Researcher: The site on this target, a DUF4406 domain-containing protein from Pseudomonadota, sets a polar loop beside a hydrophobic patch. A binder has to satisfy hydrogen-bonding groups while covering greasy side chains next door.

The target sequence is: MIHLYISGPMTGLPDFNRPAFHQAAAELRAAGYQVTNPAEKDTPTEAPWIEHMRADVKAMMDCDGVALLDGWSASRGANIEVHLAHGLGLPVHGVFVWRCGLVHLPTQPIMEG

The starting minibinder, 90 residues long, is: SRLEKLERRLAEIERRIVPKLKALAASEGVEVEITREQLELAARGKLSMKELAKQVFKKEASDEVGDMLDFIVQQFARVFRDDEEEKRRQ

Folding the sequences together gives this model.
Amino acid sequence: MIHLYISGPMTGLPDFNRPAFHQAAAELRAAGYQVTNPAEKDTPTEAPWIEHMRADVKAMMDCDGVALLDGWSASRGANIEVHLAHGLGLPVHGVFVWRCGLVHLPTQPIMEG
Amino acid sequence: SRLEKLERRLAEIERRIVPKLKALAASEGVEVEITREQLELAARGKLSMKELAKQVFKKEASDEVGDMLDFIVQQFARVFRDDEEEKRRQ
């Protein structure tokens, strides 16, 4: 089972964008993925940003790939996660791409012909 | 032949995935005009994703649409990497 980490903006959004994270987690789980959703972690909301970031990065390191929420490109935390994922060779794609079943890990080309 | 396989694989990516990009973009009112040449340049690193997006999207697209474009380019890049590996084994 492919294990995905959800990356996306939280700071500065209503309710830290938790509804978008939870919706993506539900959709990806329904599509057959195991999901680490950082909006579900036990780190106290009032904890410093760096404490959240450390917990999130630790959780991401146990995953097989990264699923991006809309708006990720403007998020400091998501950009750090994407940069690290690229350096570690973890596949990074938007949630829609993962949901469509277009990604195969570890893969040879899967296009017919 | 190797070249026929390469062309078939690139054509299959276009046939299967580009319409999905267009449909997703259209749901946001974004028209997409994209050519094989643009995809090949981006996949070979000769056109940045930012420049590609400016060329193919007729107005600013969401991250979700942009991520789909990036996925298509990554698939082209994979085909080129596989072809280079095949050439080295021959």
């Amino acid at each position: 089972m492919i294990h995905l980490y959800i990356s996306g903006p939280m700071t500065g959004l209503p309710d830290f964008n938790r509804p978008a994270f939870h919706q993506a987690a539900a959709e990806l789980r329904a599509a057959g993925y195991q999901v680490t959703n950082p909006a579900e972690k036990d780190t106290p909301t009032e904890a410093p940003w760096i404490e959240h970031m450390r917990a999130d990065v630790k959780a991401m390191m146990d995953c097989d790939g990264v699923a991006l929420l809309d708006g990720w490109s403007a998020s400091r935390g998501a950009n750090i996660e994407v940069h690290l994922a690229h350096g570690l060779g973890l596949p990074v794609h938007g949630v829609f791409v993962w949901r469509c079943g277009l990604v195969h890990l570890p893969t040879q080309p899967i296009m017919e012909g | 032949s190797r070249l026929e396989k390469l062309e078939r694989r690139l054509a299959e990516i276009e046939r299967r995935i580009v319409p999905k990009l267009k449909a997703l973009a259209a749901s946001e009112g974004v028209e997409v005009e994209i050519t094989r040449e643009q995809l090949e340049l981006a996949a070979r690193g000769k056109l940045s994703m930012k420049e590609l997006a400016k060329q193919v999207f007729k107005k600013e697209a969401s991250d979700e649409v942009g991520d789909m474009l990036d996925f298509i380019v990554q698939q082209f890049a994979r085909v080129f990497r596989d072809d280079e590996e095949e050439k080295r084994r021959q």

How do they meet?

Modeller: Every structure and binding effect here is computed rather than measured. On binder helix 4, Asp63 hydrogen-bonds to the target stretch from Asp70 to Ser73. Binder Glu64 makes a backbone hydrogen bond to target Asp70, and binder Asp67 hydrogen-bonds to target Trp72. Target Phe96 meets binder Glu64 and Met68, plus Leu24 from helix 1. Binder Phe71 rests against target His93, Val97, Leu102 and Val103.

Researcher: What happens with Arg16→Gln and Arg78→Tyr in the binder?

Modeller: That design ranks far lower than the start and has no reliable placement on the target. Beforehand, Arg16 on helix 1 has no steady contact, and Arg78 on helix 4 only grazes target His104. Those contacts don't explain the drop, and neither replacement is kept.

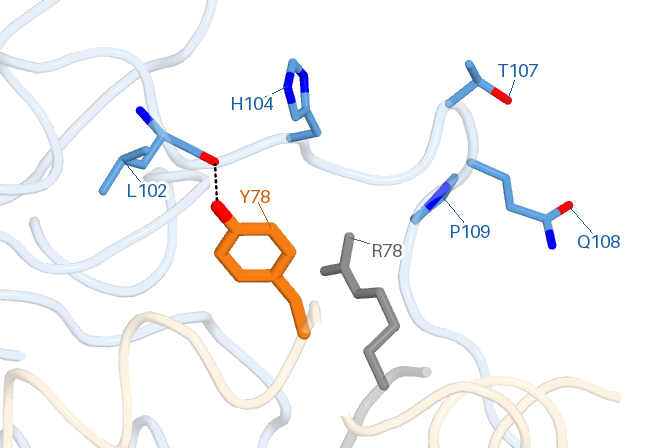
Binder Arg78→Tyr, with the old side chain gray, the new one orange, and target residues including Leu102, His104 and Thr107 blue. Only one of the repeated predictions is pictured each time, with dashes for its possible hydrogen bonds; the text goes by what most predictions agree on, which may be fewer bonds.

Researcher: And Arg78→Ser by itself?

Modeller: Computed binding goes down sharply, and the pose is again uncertain. This replacement alone is enough to hurt the starting design, though a glancing contact with target His104 hardly accounts for it. Arginine stays.

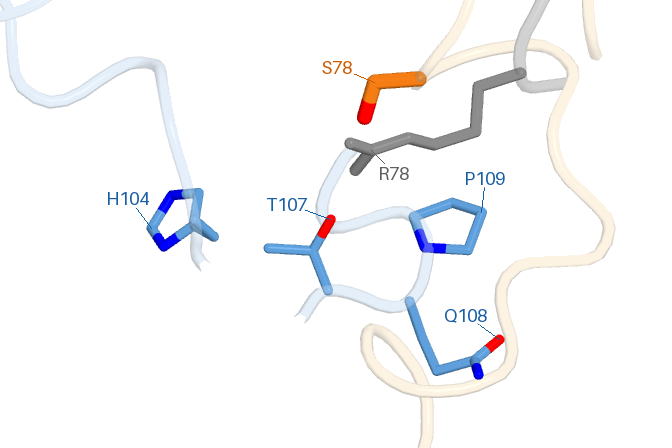
Arg78→Ser, overlaid on the earlier pose, with target His104, Thr107, Gln108 and Pro109.

Researcher: What about Lys20→Arg on helix 1?

Modeller: It is predicted to bind more weakly, so lysine stays. Lys20 brushes target Leu102, while the arginine design cannot be placed with confidence. Both are positive, so the broader end of arginine may be the difficulty.

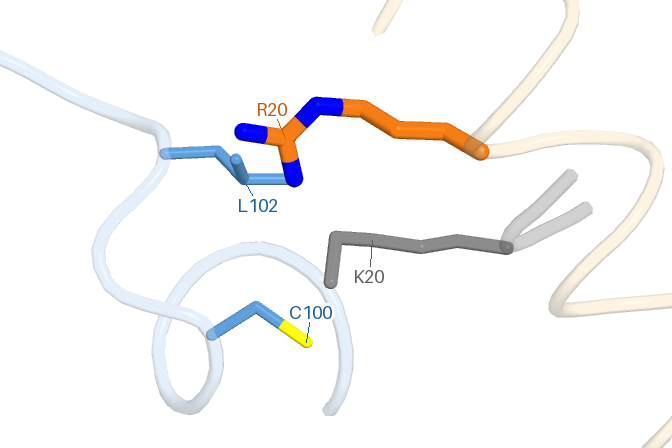
Lys20→Arg, overlaid on the earlier pose, with target Cys100 and Leu102.

Researcher: How do Asp63→Arg and Asp82→Leu fare together?

Modeller: The pair is predicted to be very harmful, leaves no dependable pose, and is dropped. Although Asp63 lies near the like-charged target Asp70, it hydrogen-bonds to the backbone of target Gly71, Trp72 and Ser73. A long, positive arginine probably cannot reproduce that. Asp82, farther along helix 4, has no steady contact, but its share cannot be separated.

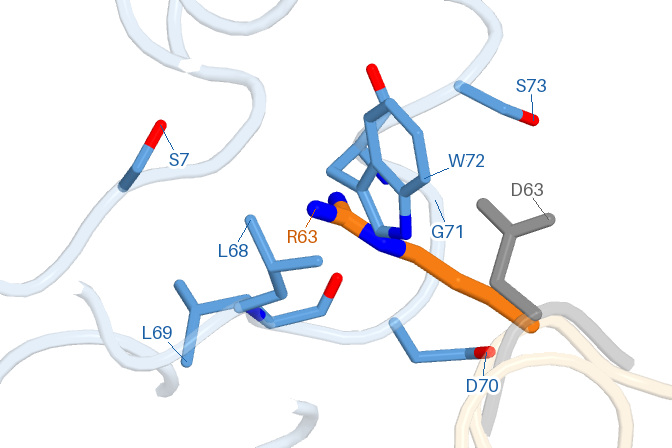
Asp63→Arg, overlaid on the earlier pose, with target residues including Asp70, Gly71, Trp72 and Ser73.

Researcher: What does Phe80→Leu on helix 4 do?

Modeller: Computed binding goes up greatly, and this becomes the working design. Neither side chain holds a contact with the target, yet binder Met68 now also reaches target Leu102. Perhaps the smaller leucine lets the helix settle differently against the hydrophobic patch.

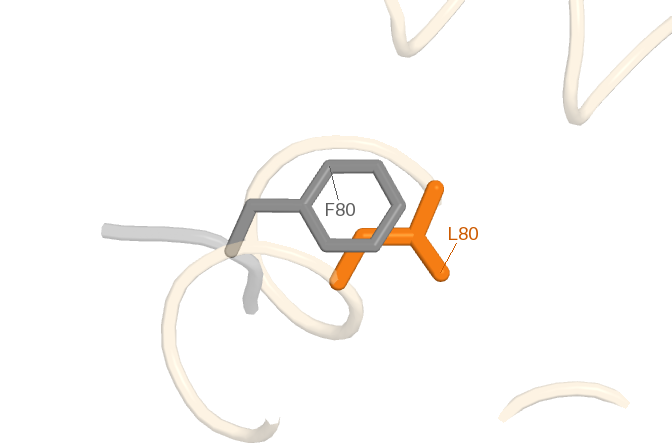
Phe80→Leu, with no target residue close enough to be drawn.

Researcher: Suppose Ile17→Met and Gly66→Ile are added to that.

Modeller: The result ranks higher and becomes the working design, with Leu80 retained. On helix 1, Ile17 touches target Leu102, whereas Met17 has no steady contact. Position 66 has none before or after, but binder Met68 gains target Val97. Replacing a flexible glycine may steady helix 4, though neither replacement can take the credit alone.

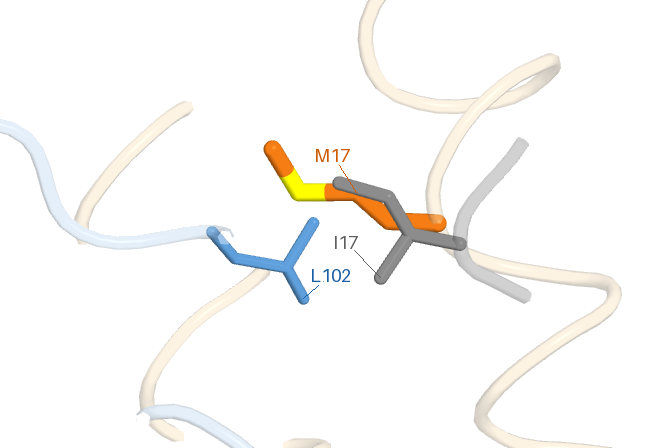
Ile17→Met, with target Leu102.

Researcher: How about Asp67→Ser?

Modeller: It is predicted to bind much more weakly than the working design, so aspartate stays. Asp67 hydrogen-bonds to target Trp72 and lies against Gly94. Serine bonds to the Gly94 backbone instead, and binder Glu64 gains a bond to the backbone of target Phe96. These apparently cannot make up for losing Trp72, whose ring NH is a natural partner for a carboxylate.

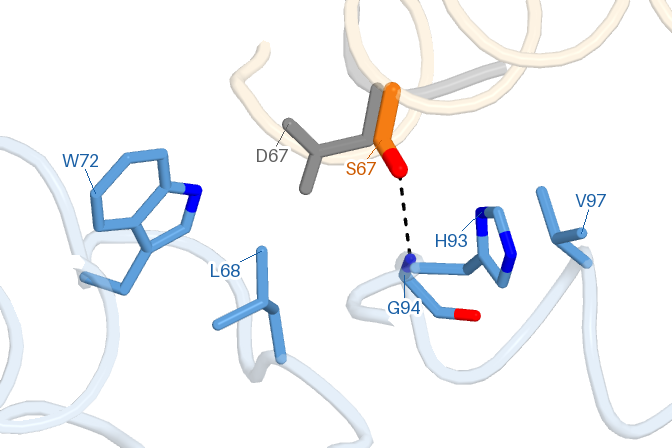
Asp67→Ser, with target Leu68, Trp72, His93, Gly94 and Val97.

Researcher: And Arg8→Met on helix 1?

Modeller: That is predicted to be harmless, with no clear gain, and is not carried forward. Neither residue engages the target steadily, which fits the unchanged ranking.

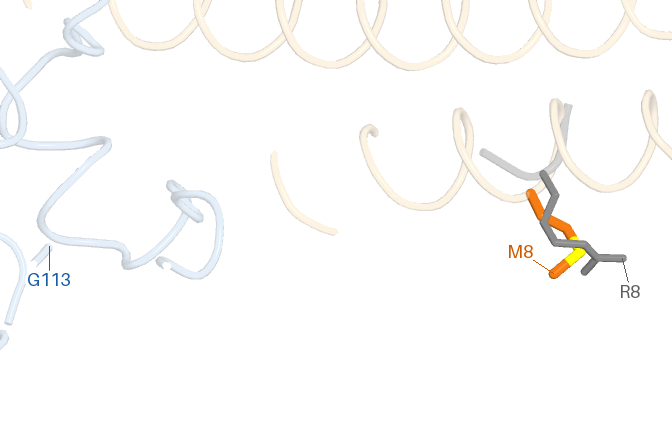
Arg8→Met, with target Gly113.

Researcher: What comes of Met68→Leu?

Modeller: The design ranks far lower and is set aside. Methionine spans target Phe96, Val97 and Leu102. Leucine keeps Phe96 and Val97 but misses Leu102, which binder Met17 picks up. Hydrophobicity alone seems insufficient here, and the reach of a flexible, unbranched chain may matter.

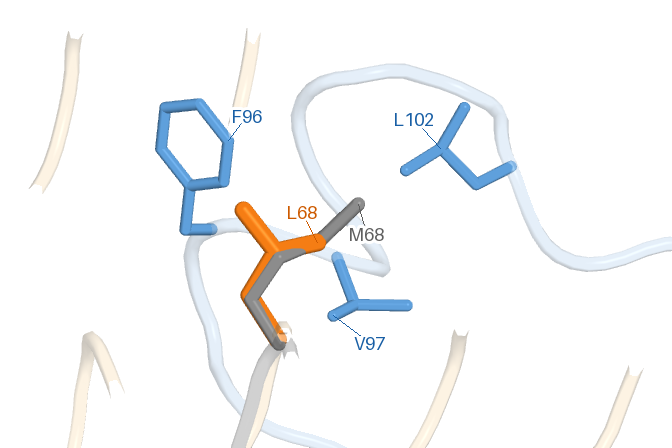
Met68→Leu, with target Phe96, Val97 and Leu102.

Researcher: What about Phe71→Val, a helical turn along?

Modeller: Computed binding goes down steeply, so phenylalanine stays. Its ring covers target His93, Val97, Leu102 and Val103, while the valine design finds no convincing pose. Valine is probably too short to bridge that surface, and it is also less suited to a helix.

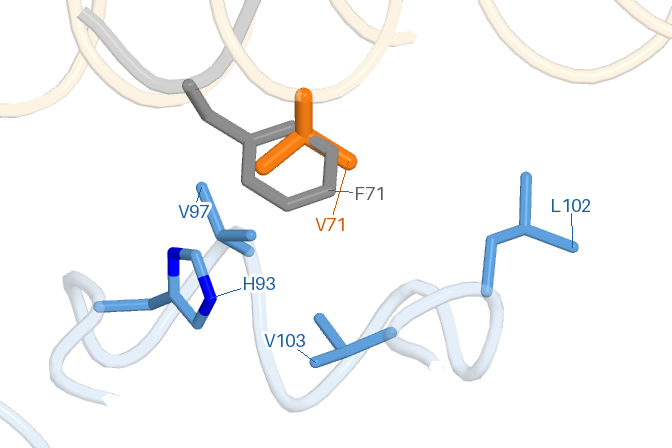
Phe71→Val, with target His93, Val97, Leu102 and Val103.

Researcher: How does Ala43→Gly with Met68→Phe do?

Modeller: It is predicted to bind far more weakly and is not kept. Phe68 meets target Phe96 and Val97 but not Leu102, the binder shifts, and binder Lys20 also loses the Leu102 contact it has in the working design. A rigid ring may fit poorly here. Position 43 has no steady contact either way, but glycine could loosen helix 2.

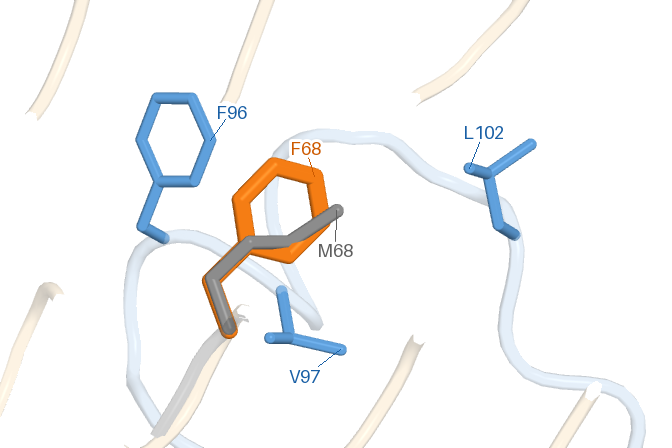
Met68→Phe, with target Phe96, Val97 and Leu102.

Researcher: And Met68→Phe paired with Glu40→Ile?

Modeller: This ranks lower than the working design, which stands. Position 40 on helix 2 has no steady contact as either residue. Phe68 now reaches target Phe96, Val97 and Leu102, yet binder Lys20 again loses Leu102. That shared loss suggests the ring disturbs nearby packing, although neither design isolates it.

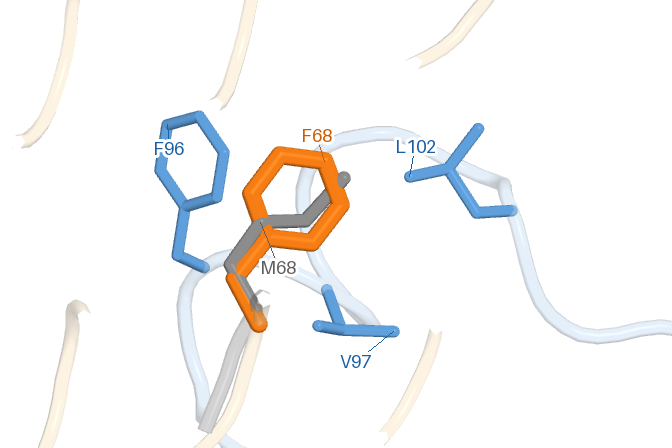
Met68→Phe in this pairing, with target Phe96, Val97 and Leu102.

Researcher: What follows from Asp63→Ala and Arg78→Leu?

Modeller: Together they are predicted to be very harmful, and are dropped. No trustworthy pose emerges. Alanine has no side-chain oxygens to accept hydrogen bonds from target Gly71 to Ser73, a plausible cause. Arg78 has no steady contact in the working design, but its replacement may also contribute.

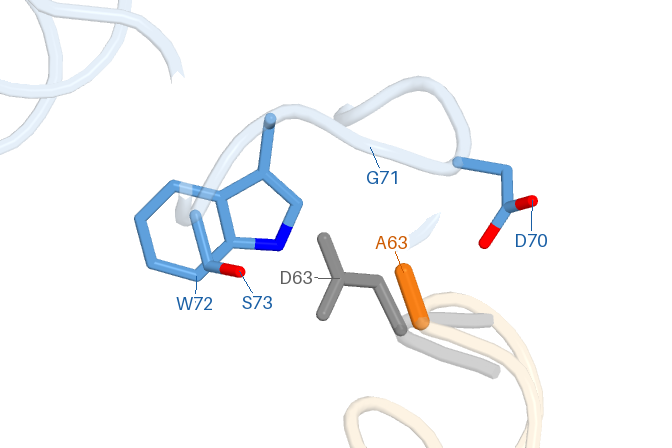
Asp63→Ala, overlaid on the earlier pose, with target Asp70, Gly71, Trp72 and Ser73.

Researcher: What about Arg78→Gly alone?

Modeller: Computed binding is about unchanged, and arginine stays. Neither residue holds a target contact. Given the large predicted cost of serine in the starting design, tolerance here may depend on the rest of the binder.

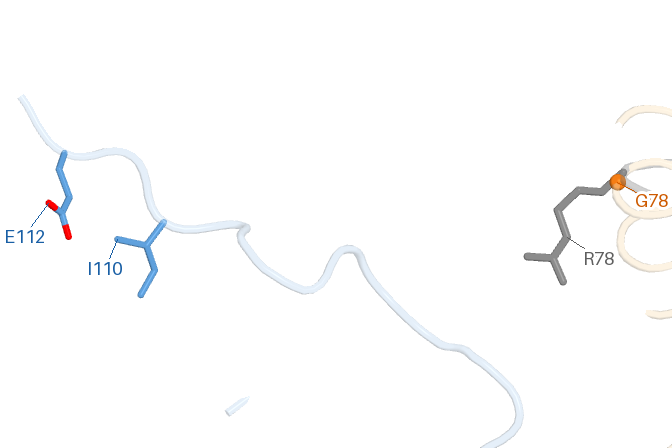
Arg78→Gly, with target Ile110 and Glu112.

Researcher: And Arg78→Lys?

Modeller: It ranks about level with the working design and is not adopted. Lysine preserves the charge and likewise makes no lasting target contact, so there seems little to gain or lose.

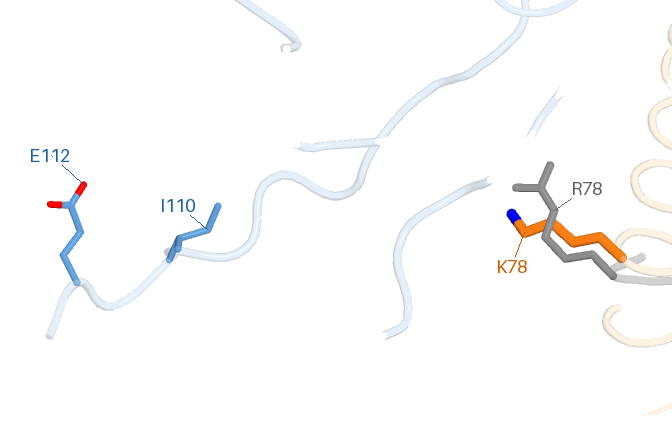
Arg78→Lys, with target Ile110 and Glu112.

Researcher: How do Leu24→Tyr and Glu64→Asp fare?

Modeller: The design is predicted to bind much more weakly, its placement is unresolved, and both are discarded. Leu24 and Glu64 each lean on target Phe96, and Glu64 also has its backbone hydrogen bond to target Asp70. Tyrosine may crowd Phe96, or the shorter aspartate may fail to cover it, but the effects cannot be told apart.

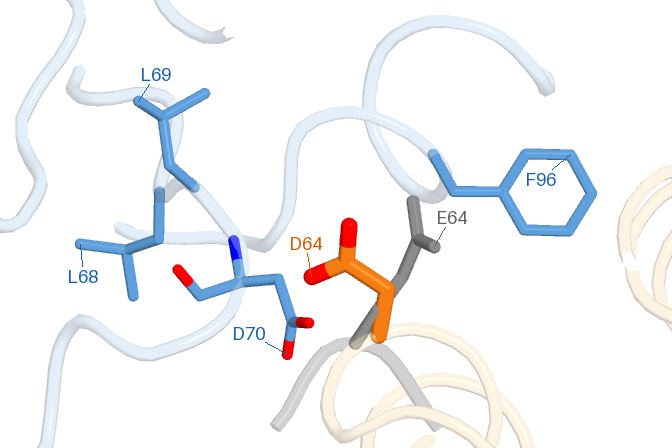
Glu64→Asp, with target Leu68, Leu69, Asp70 and Phe96.

Researcher: What about Arg9→Lys with Asp67→Ile?

Modeller: That pair ranks far lower, gives no reliable pose, and is not kept. Arg9 on helix 1 has no steady contact, so suspicion falls on isoleucine, whose side chain cannot hydrogen-bond to target Trp72. With both changed, that remains an inference.

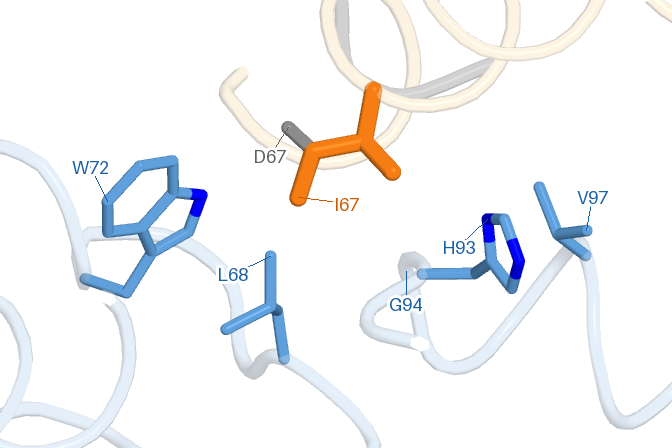
Asp67→Ile, overlaid on the earlier pose, with target residues including Trp72, His93 and Gly94.

Researcher: And Asp67→Asn?

Modeller: It is predicted to be very harmful despite the similar size, so aspartate stays. Asparagine still touches target Gly94 but loses the bond to Trp72. Binder Asp63 also loses its packing against target Gly71 and its bond to the Ser73 backbone. The charged carboxylate, a stronger acceptor than an amide, may help hold this whole polar region in place.

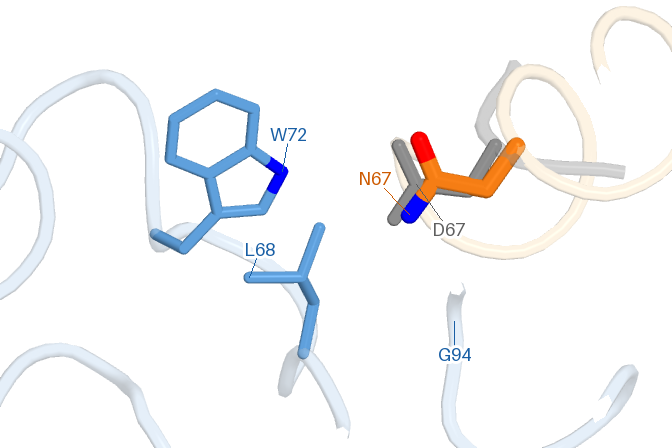
Asp67→Asn, with target Leu68, Trp72 and Gly94.

Researcher: Which design is best overall?

Modeller: The one carrying Ile17→Met, Gly66→Ile and Phe80→Leu. It is predicted to bind far more tightly than the start, with a confidently modelled interface.

Its sequence is: SRLEKLERRLAEIERRMVPKLKALAASEGVEVEITREQLELAARGKLSMKELAKQVFKKEASDEVIDMLDFIVQQFARVLRDDEEEKRRQ

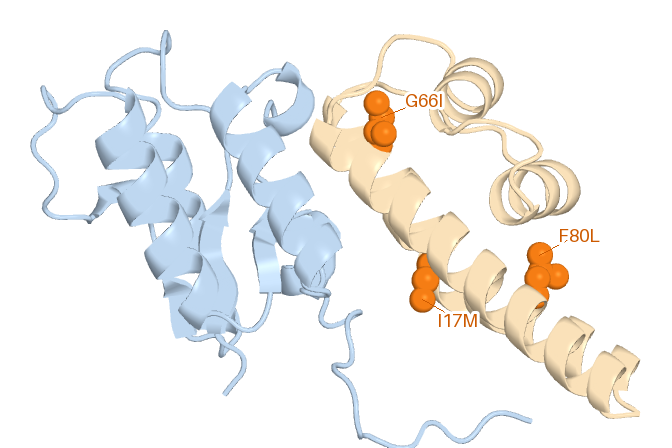
The whole final complex, with the target pale blue, the binder pale orange, and side chains that differ from the start as orange spheres.

Researcher: So what does this target want from a binder?

Modeller: On the polar side, the predictions favor short carboxylates: binder Asp63 for target Gly71 to Ser73, and binder Asp67 for target Trp72. They disfavor serine and even asparagine at 67, while the evidence at 63 comes only from paired replacements.

Over the hydrophobic patch, they favor a flexible methionine at binder position 68, spanning target Phe96, Val97 and Leu102, and a broad aromatic ring at 71. Leucine at 68 and valine at 71 are best avoided, as is probably phenylalanine at 68. At the rim, binder Lys20 is preferred to arginine beside target Leu102, and binder Leu24 and Glu64, judged only together, are worth keeping against target Phe96.

The predicted gains come with binder Leu80 and the pair Met17 and Ile66, none of which steadily touches the target. The predictions thus favor preserving the contact side chains and adjusting the residues around them, plausibly so that Met68 lies across more of the patch.